The target was TusB from Klebsiella pneumoniae, a small subunit of a sulfur-relay complex involved in tRNA modification.

Target sequence: MLHTLSVSPWHADIAAMLRVMDHGDDLLLLSDGVTAAIAGGRFLEILQSAPITLYVLQDDVDARGLAGQIADSVGRVSYTDFVRLTVKHAGQLAW

Starting antibody Fv: VH: QITLKESGPTLVKPTQTLTLTCTFSGFSEDDYYAFDSWIRQPPGKALEWLASINPNGAKNYNPSLKSRLTVTKDTSKNQVVLTMTNMDPVDTATYYCARLGKLAFDYWGQGTLVTVSS VL: DIQMTQSPSSLSTSVGDRVTITCRASQDIVSSLAWYQQKPGKAPKLLIYDADTLQSGVASRFSGSGSGTDFTFTISSLQPEDVATYFCQQALRFPLTFGQGTKLEIK

Modelled complex:
Amino acid sequence: MLHTLSVSPWHADIAAMLRVMDHGDDLLLLSDGVTAAIAGGRFLEILQSAPITLYVLQDDVDARGLAGQIADSVGRVSYTDFVRLTVKHAGQLAW
Amino acid sequence: QITLKESGPTLVKPTQTLTLTCTFSGFSEDDYYAFDSWIRQPPGKALEWLASINPNGAKNYNPSLKSRLTVTKDTSKNQVVLTMTNMDPVDTATYYCARLGKLAFDYWGQGTLVTVSS
Amino acid sequence: DIQMTQSPSSLSTSVGDRVTITCRASQDIVSSLAWYQQKPGKAPKLLIYDADTLQSGVASRFSGSGSGTDFTFTISSLQPEDVATYFCQQALRFPLTFGQGTKLEIK
Repeated sequence: MLHTLSVSPWHADIAAMLRVMDHGDDLLLLSDGVTAAIAGGRFLEILQSAPITLYVLQDDVDARGLAGQIADSVGRVSYTDFVRLTVKHAGQLAW
Repeated sequence: QITLKESGPTLVKPTQTLTLTCTFSGFSEDDYYAFDSWIRQPPGKALEWLASINPNGAKNYNPSLKSRLTVTKDTSKNQVVLTMTNMDPVDTATYYCARLGKLAFDYWGQGTLVTVSS
Repeated sequence: DIQMTQSPSSLSTSVGDRVTITCRASQDIVSSLAWYQQKPGKAPKLLIYDADTLQSGVASRFSGSGSGTDFTFTISSLQPEDVATYFCQQALRFPLTFGQGTKLEIK
């Protein structure tokens, strides 16, 4: 399953999101959701406590001036890479 | 389908650094997201997870051993490497590499017994 | 950290008997539980994942059930080749943790 988060992690129940995710699912952070991937941040610590793979949409990171603050362990993807992720998974769930 | 094989020394002296290599053969859909992992088992005892690494380079370590462990992945060689510093006789165990796929450890290497003694 | 506790630690029973092994998680793990079989000198083999889903190629006499904190592994009719140690493992959160194992023997 591909999960997406497009809102600030302050406006989402991250713990509940992780309980629904299976290990091996991907999480793509979009729009204001990219702020969850800031290195050393509380939300990144929570997300990395589960065996899930994290991505950020590069364009949304750049639009917010966050390129230097995103943790190296979070994959940075183009829109083309995003399409590849959707083909890889049987379904999607937006948060 | 993939296969995993551990390689490295079978005898290590106390205080030395252990380096183990897991070599992957074949191709799997899991290559894009799986957490490739090291797990050990002392003779007659429970399995203990040591470390995991995914394709993006996200790393997780057993907190009780974190200061002694390093895991790295070389995708060009299809290898995952574990380094464990300051070995002690209590670290004598069979060391497995295993792949955490979608829901479980579905692929395991055969394991390699590492003995730590003078 | 999520601790996994198995019961019993060992079990001796007869061919054809129903075998039940339990696993308790110290925290709610929903259904993120796997069962493994390990024969002497061999790597663990995955039998069941997601608490109740049989891995491809595994005999139908093996089954799992439960959710939350209490999980059960069952062999409906014990066969001679089922002599092994069985482990549960949670995959919800790092650190990934295993039960201490249940050693199954035939009388």

The site centred on two target loops, D22 to G24 and A50 to I52, bordered by a strand carrying T53 and L54 and by helical residues including S49 and K88. Target residues appear without a prefix, while H: and L: mark the binder's heavy and light chains, each numbered sequentially. All structures and binding outcomes were computed, with no affinity measurements behind them.

At the start, CDR-H3 lay against D22 and H23, H:F35 and L:F94 shared P51, and H:N56 hydrogen-bonded to the backbone of L54. Each trial modified the incumbent, the best design so far, and was compared with it.

Trial 1 combined H:Y32V, H:Y33E, H:N56M and H:K102L, and predicted binding was greatly reduced. H:Y33 had rested against G24 and K88, and H:N56 had bonded to the target strand. Glutamate lacks the aromatic surface and methionine the polar amide, which may have mattered, but the new complex was too uncertain to interpret.

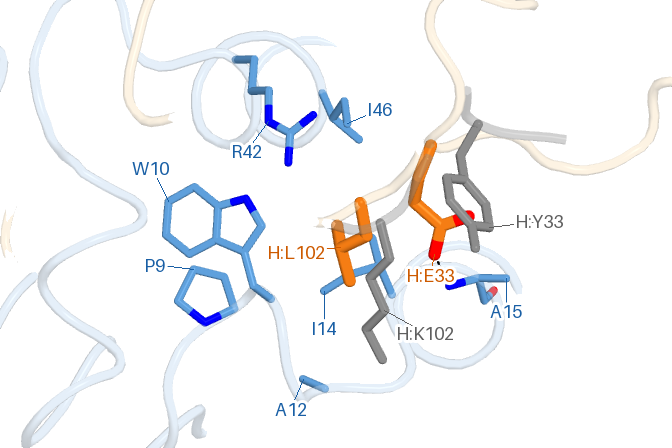
H:Y33E and H:K102L are shown near target W10, I14 and R42, with old side chains gray, new ones orange and target residues blue. Here and below, any dashes link polar atoms that lie close in one sampled model; the text goes by what most predictions agree on, which may be fewer bonds.

In trial 2, H:A34G, H:L103P and L:A91L were predicted to be strongly deleterious. Only H:L103 had made substantial contact, with D22 and H23. No reliable binding mode emerged, possibly because proline restricted the CDR-H3 backbone.

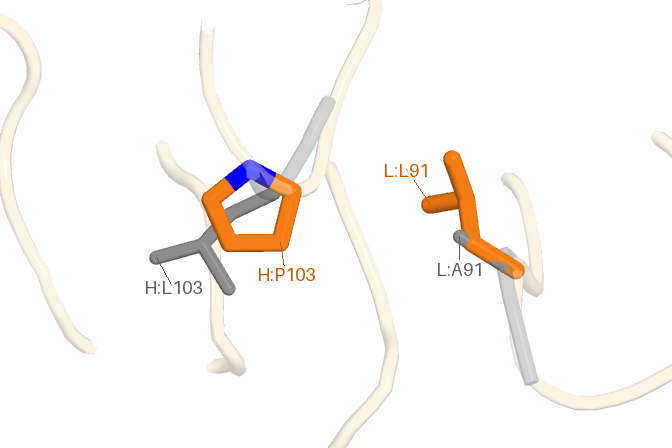
H:L103P and L:A91L are shown in close-up.

Trial 3 introduced H:K102R, H:A104G, L:Q55H and L:A91L, which improved predicted binding and were all carried forward. H:R102 kept the backbone hydrogen bond to H23 and added a bond to the G24 backbone, although its charge sat near the similarly positive K88. H:G104 formed a backbone bond to H23, which alanine had only grazed, suggesting that removing the methyl group allowed a closer approach. L:L91 packed against H23, whereas the smaller alanine had merely brushed P51. Position L:55 made no persistent contact in either form. The set prevailed despite lost packing between H:Y33 and G24 and between H:L100 and H23.

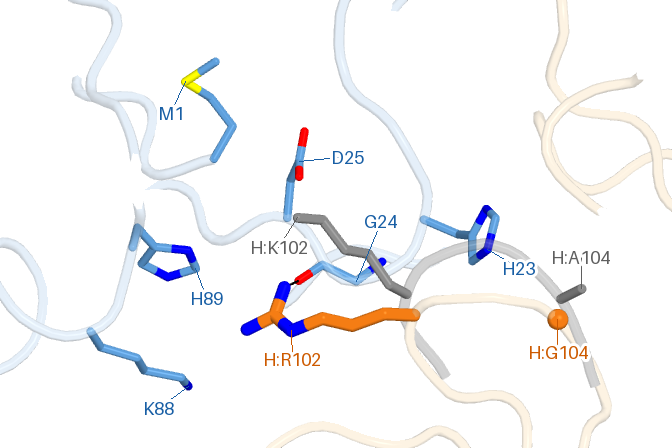
H:K102R and H:A104G appear with target H23, G24, K88 and H89.

With H:N54L and L:F94W in trial 4, predicted binding was essentially unchanged, and the incumbent stayed. The antibody adopted a different pose, however. Position H:54 exchanged light contact with I52 and T53 for packing on V20. Position L:94 left the S49 to P51 stretch to lie against R19 and bond to its backbone. The result therefore said little about either substitution in the original pose.

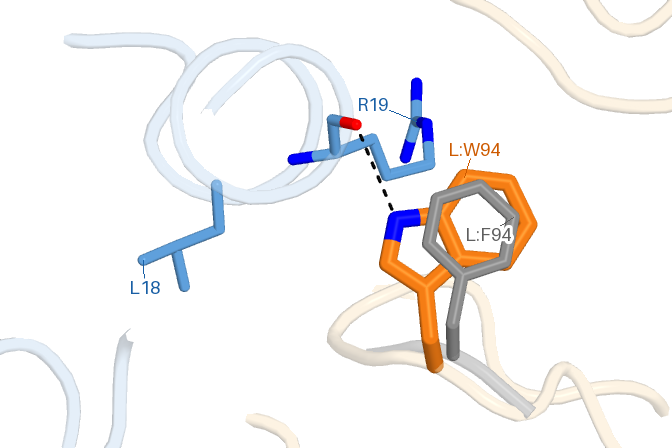
L:F94W is drawn beside target L18 and R19.

Trial 5 tested H:R102A, H:L103P and H:G104A, a set predicted to be severely damaging. All three positions had made backbone hydrogen bonds to H23, and the variant could not be placed with confidence. Proline and the restored methyl group may have distorted this turn, while alanine at H:102 lacked arginine's reach toward G24.

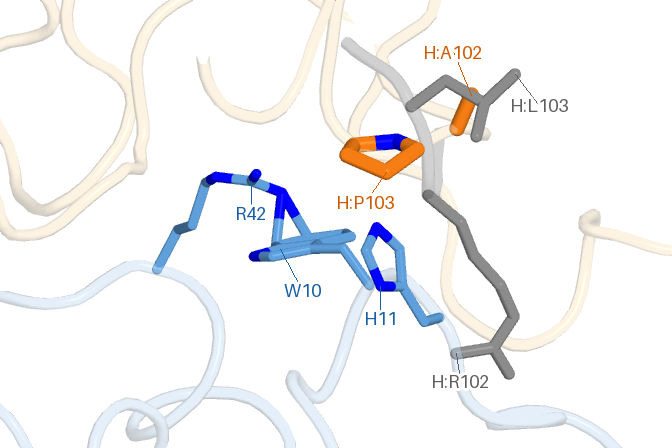
H:R102A and H:L103P appear with target W10, H11 and R42.

H:Y32G, H:N54L and H:L103K, in trial 6, were predicted to be slightly beneficial and entered the incumbent. H:Y32 had only skimmed Y55, whereas glycine made a backbone hydrogen bond to K88. Its flexibility may have let CDR-H1 settle differently, since H:Y33 also gained a bond to the K88 backbone and packing on H89. H:L54 remained as peripheral as the asparagine, though neighbouring H:P55 now rested on T53. H:K103 lost leucine's backbone bond to H23, but H:R102 was no longer close to the charge of K88.

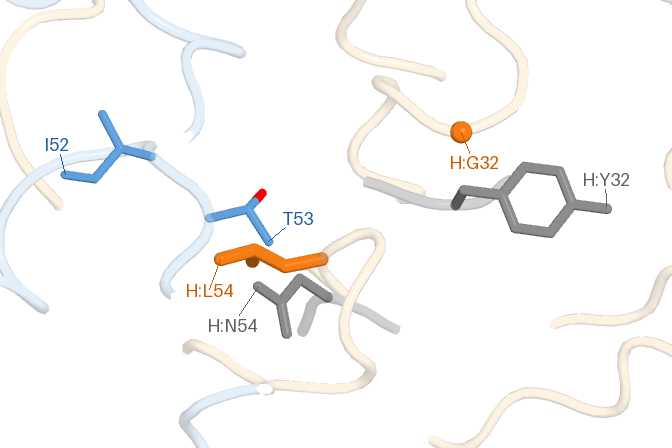
H:Y32G and H:N54L are shown with target I52 and T53.

Trial 7 paired H:E29L with L:F94W; predicted binding improved, and both were kept. Tryptophan preserved phenylalanine's backbone bond with S49 and its packing across S49, A50 and P51. It also bonded to the A50 backbone, presumably through the indole NH that phenylalanine lacks. H:F35 gained contact with G24. Position H:29 had no lasting target contact before or after, so tryptophan offered the more direct explanation, although an indirect effect of the leucine remained possible.

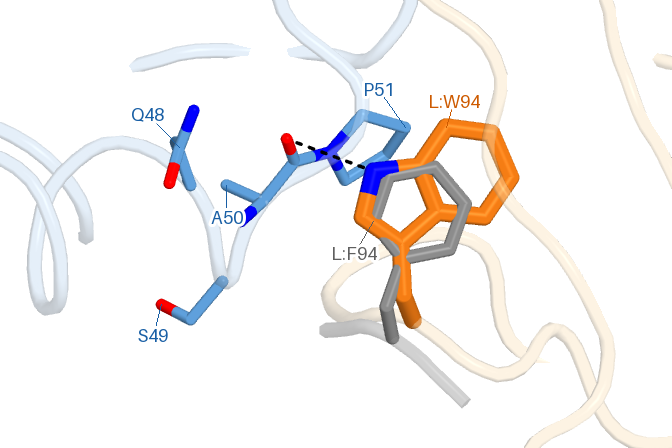
L:F94W is drawn with target Q48, S49, A50 and P51.

Trial 8 made H:F35H, H:N56S, L:S32N and L:W94Y, and predicted binding fell sharply. H:F35 had bridged G24, P51 and I52, while H:N56 had bonded to the backbones of L54 and S73. The new geometry was unreliable, but a more polar ring at H:35, a shorter side chain at H:56 and loss of the indole at L:94 were all plausible costs.

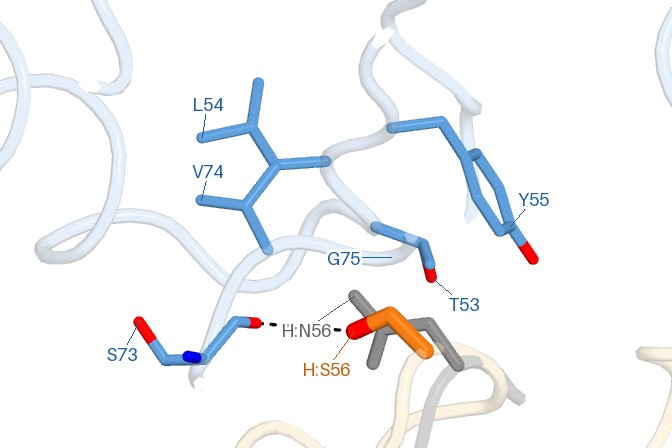
H:N56S appears with target T53, L54, Y55 and S73.

In trial 9, H:K103Y, L:R93F and L:L96F were predicted to be highly deleterious. L:R93 had leaned on S49, while H:K103 and L:L96 had just reached H23 and P51, respectively. Aromatic rings may have crowded these margins, though there was no trustworthy structure in which to check.

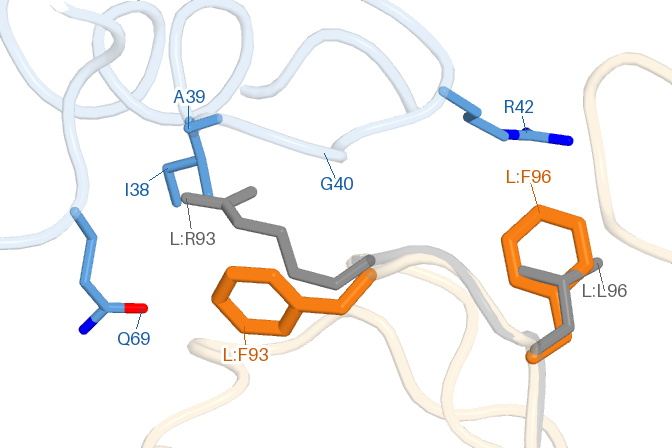
L:R93F and L:L96F are shown with target I38, R42 and Q69.

The trial 10 substitutions, H:G104L and L:D50Y, greatly reduced predicted binding. L:D50 had sat near the negative D22, so a neutral residue might have eased repulsion. Any such benefit was perhaps outweighed by placing leucine where glycine's backbone had bonded to H23. The resulting pose was uncertain.

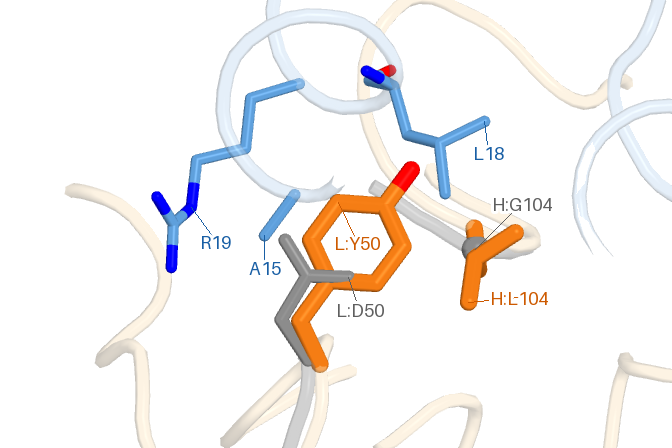
L:D50Y and H:G104L appear with target A15, L18 and R19.

Trial 11 brought together H:G32Q, H:Y33E, H:P55Q and L:V30E and was predicted to be very damaging. H:G32 and H:Y33 had engaged K88, and H:P55 had covered T53. No dependable pose remained, so nothing suggested that glutamate could replace the tyrosine's packing with a salt bridge to K88.

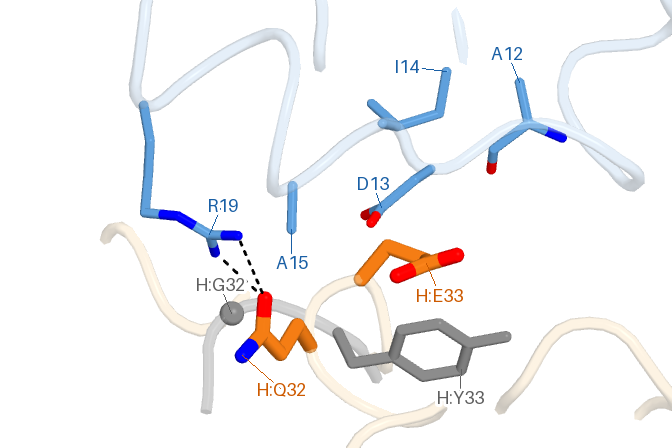
H:Y33E and H:G32Q are drawn with target D13, I14 and R19.

Trial 12 applied the reversions H:L54N, H:R102K, L:L91A and L:W94F, which were predicted to be neutral and were not adopted. Lysine kept the backbone bond to H23 but lost a bond arginine had by then made to H89. Alanine still packed on H23, phenylalanine gave up only the A50 bond, and H:54 stayed marginal. Elsewhere, some packing on G24 and T53 disappeared, while H:N60 bonded to the Q48 backbone and L:D28 met R19. These gains may have offset the losses, and the result cautioned against crediting earlier improvements to the arginine or tryptophan alone.

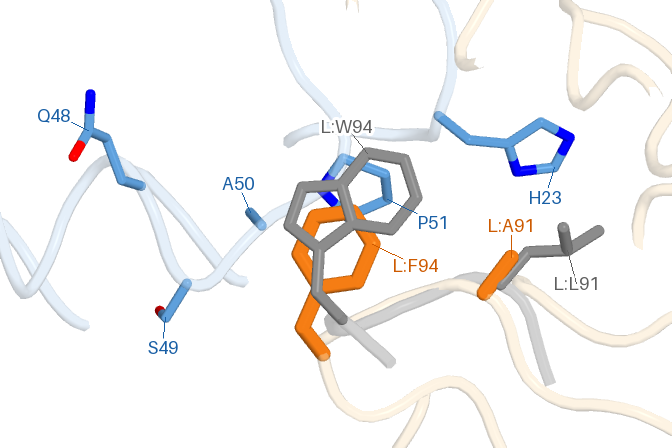
L:W94F and L:L91A appear with target H23, S49, A50 and P51.

For H:F35W, L:D50H and L:R93N in trial 13, predicted binding was much reduced. The set removed the like-charge pairing with D22, but also shortened the side chain lying on S49 and enlarged the ring between G24 and P51. Tryptophan may have been too large there, although the model settled on no clear arrangement.

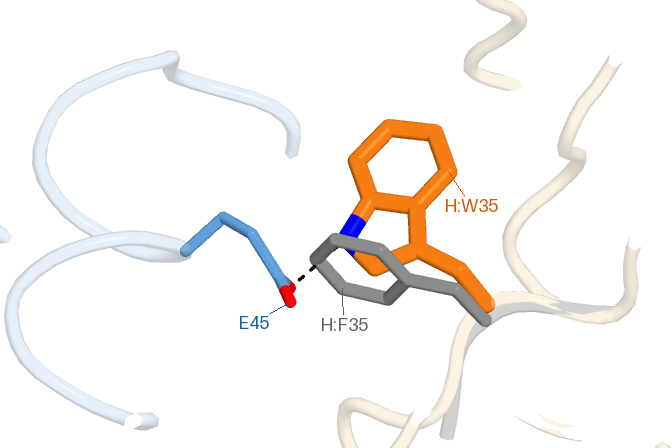
H:F35W is shown with target E45.

Trial 14, comprising H:N56T, H:L100N, H:R102L and L:L91Y, was predicted to be strongly deleterious. Both leucines had packed against H23, and H:N56 and H:R102 had supplied hydrogen bonds. New contacts could not be assigned, but altering both the histidine's surroundings and the strand contact probably disturbed two anchors at once.

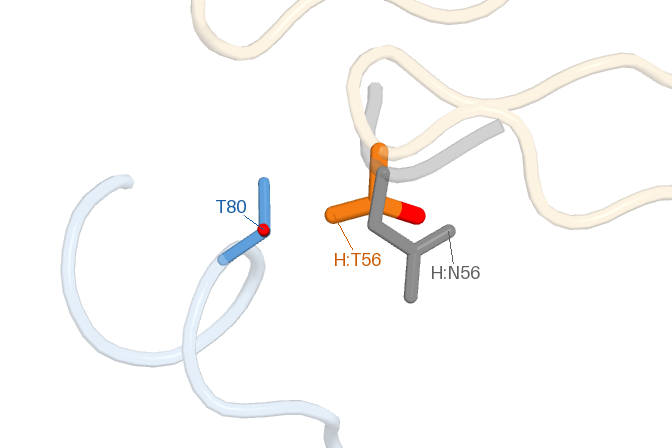
H:N56T is drawn with target T80.

H:F35L, H:N56W and H:R102Y followed in trial 15, with a large reduction in predicted binding. They removed the aromatic face on P51 and put bulky rings where polar side chains had bonded to L54, S73 and H89. Without a credible pose, the likely costs could not be separated.

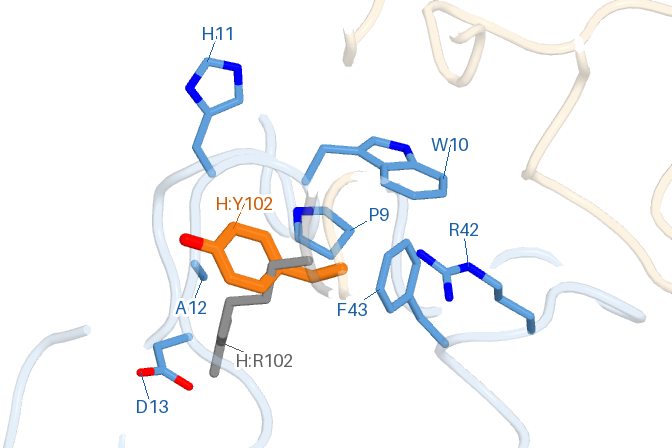
H:R102Y appears with target W10, H11, R42 and F43.

In trial 16, H:Y33Q, H:N60H, H:G101H and L:W94L were predicted to be severely damaging. The rings that had met K88 and P51 were gone, and histidine added bulk where H:G101 had made a backbone bond to H23. Either kind of change might explain why the complex was poorly defined.

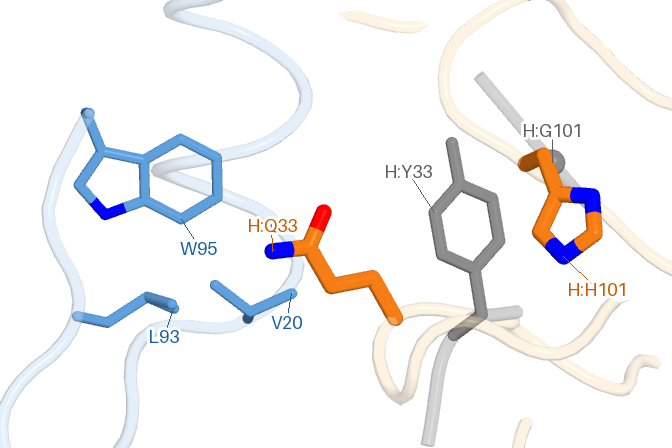
H:Y33Q and H:G101H are shown with target V20, L93 and W95.

Trial 17 used H:R102M, H:K103P and L:W94F, and predicted binding dropped steeply, leaving the pose in doubt. Phenylalanine at L:94 had been tolerated in trial 12. Suspicion therefore fell on CDR-H3, where methionine was unlikely to reproduce the bond to H89 and proline may have bent the backbone away from H23.

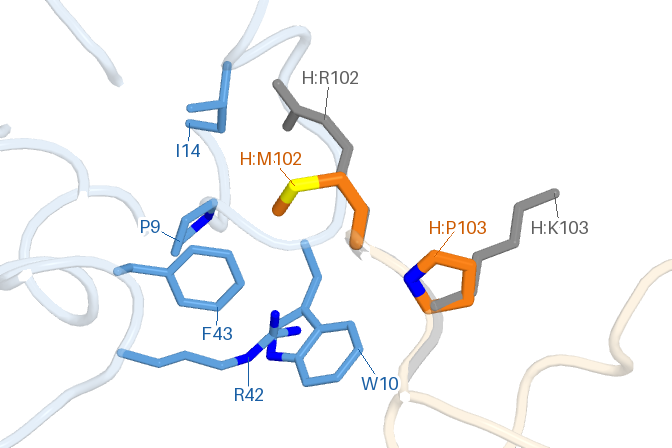
H:R102M and H:K103P appear with target W10, I14 and F43.

Trial 18 combined H:G32R, H:R102F, H:G104P and L:L91A, which were predicted to be highly deleterious. The antibody shifted to another pose. H:R32 left K88 for Q92 and L93, and the other three positions all lost H23: H:F102 lay against D13, A16 and W95, L:A91 made a backbone bond to R19, and H:P104 found no steady partner. These contacts apparently made a poor replacement for the network around H23.

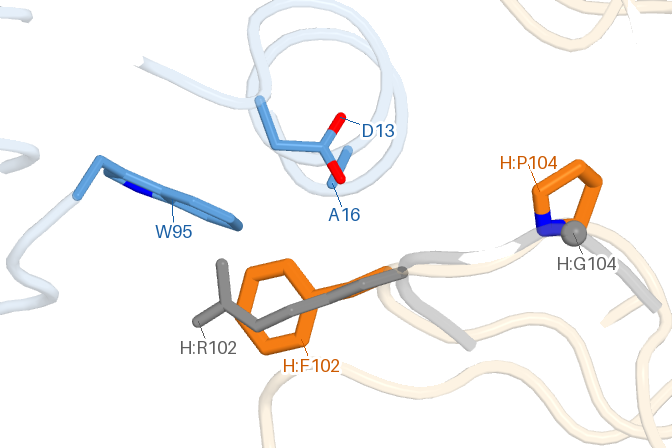
H:R102F and H:G104P are drawn with target D13, A16 and W95.

The best design overall came from trial 7 and carried H:E29L, H:Y32G, H:N54L, H:K102R, H:L103K, H:A104G, L:Q55H, L:A91L and L:F94W. Its predicted binding was far better than that of the starting antibody, with moderate confidence in the modelled interface.

Final sequence: VH: QITLKESGPTLVKPTQTLTLTCTFSGFSLDDGYAFDSWIRQPPGKALEWLASILPNGAKNYNPSLKSRLTVTKDTSKNQVVLTMTNMDPVDTATYYCARLGRKGFDYWGQGTLVTVSS VL: DIQMTQSPSSLSTSVGDRVTITCRASQDIVSSLAWYQQKPGKAPKLLIYDADTLHSGVASRFSGSGSGTDFTFTISSLQPEDVATYFCQQLLRWPLTFGQGTKLEIK

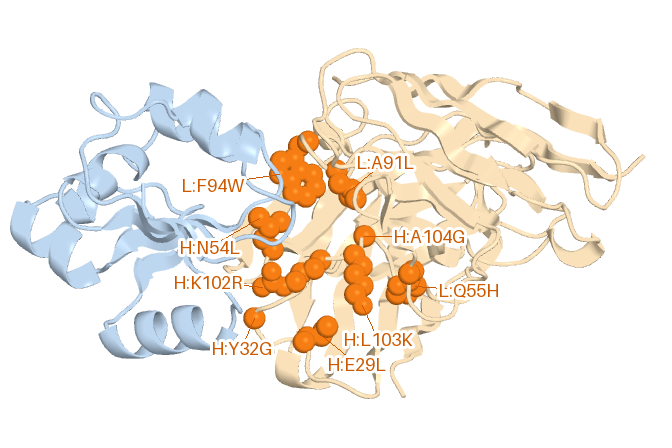
The final complex is shown with the target pale blue, the binder pale orange and side chains that differ from the start as orange spheres.

The predictions favored a binder that surrounded target H23 with backbone hydrogen bonds from H:G101, H:102 and H:G104, backed by leucine at H:100 and leucine or alanine at L:91. They preferred a long basic residue, arginine or lysine, at H:102. Around P51, they favored phenylalanine at H:35 and tryptophan or phenylalanine at L:94, while asparagine at H:56 suited the backbone groups of L54 and S73. At the edges, H:G32 and H:Y33 engaged K88, and L:D28 formed a salt bridge with R19.

Disfavored designs included those with proline at H:103, bulk at H:101 or H:104, an uncharged residue at H:102, or replacements for H:Y33, H:F35 or H:N56. Because substitutions always came in groups, each of these preferences remained an inference from combined effects.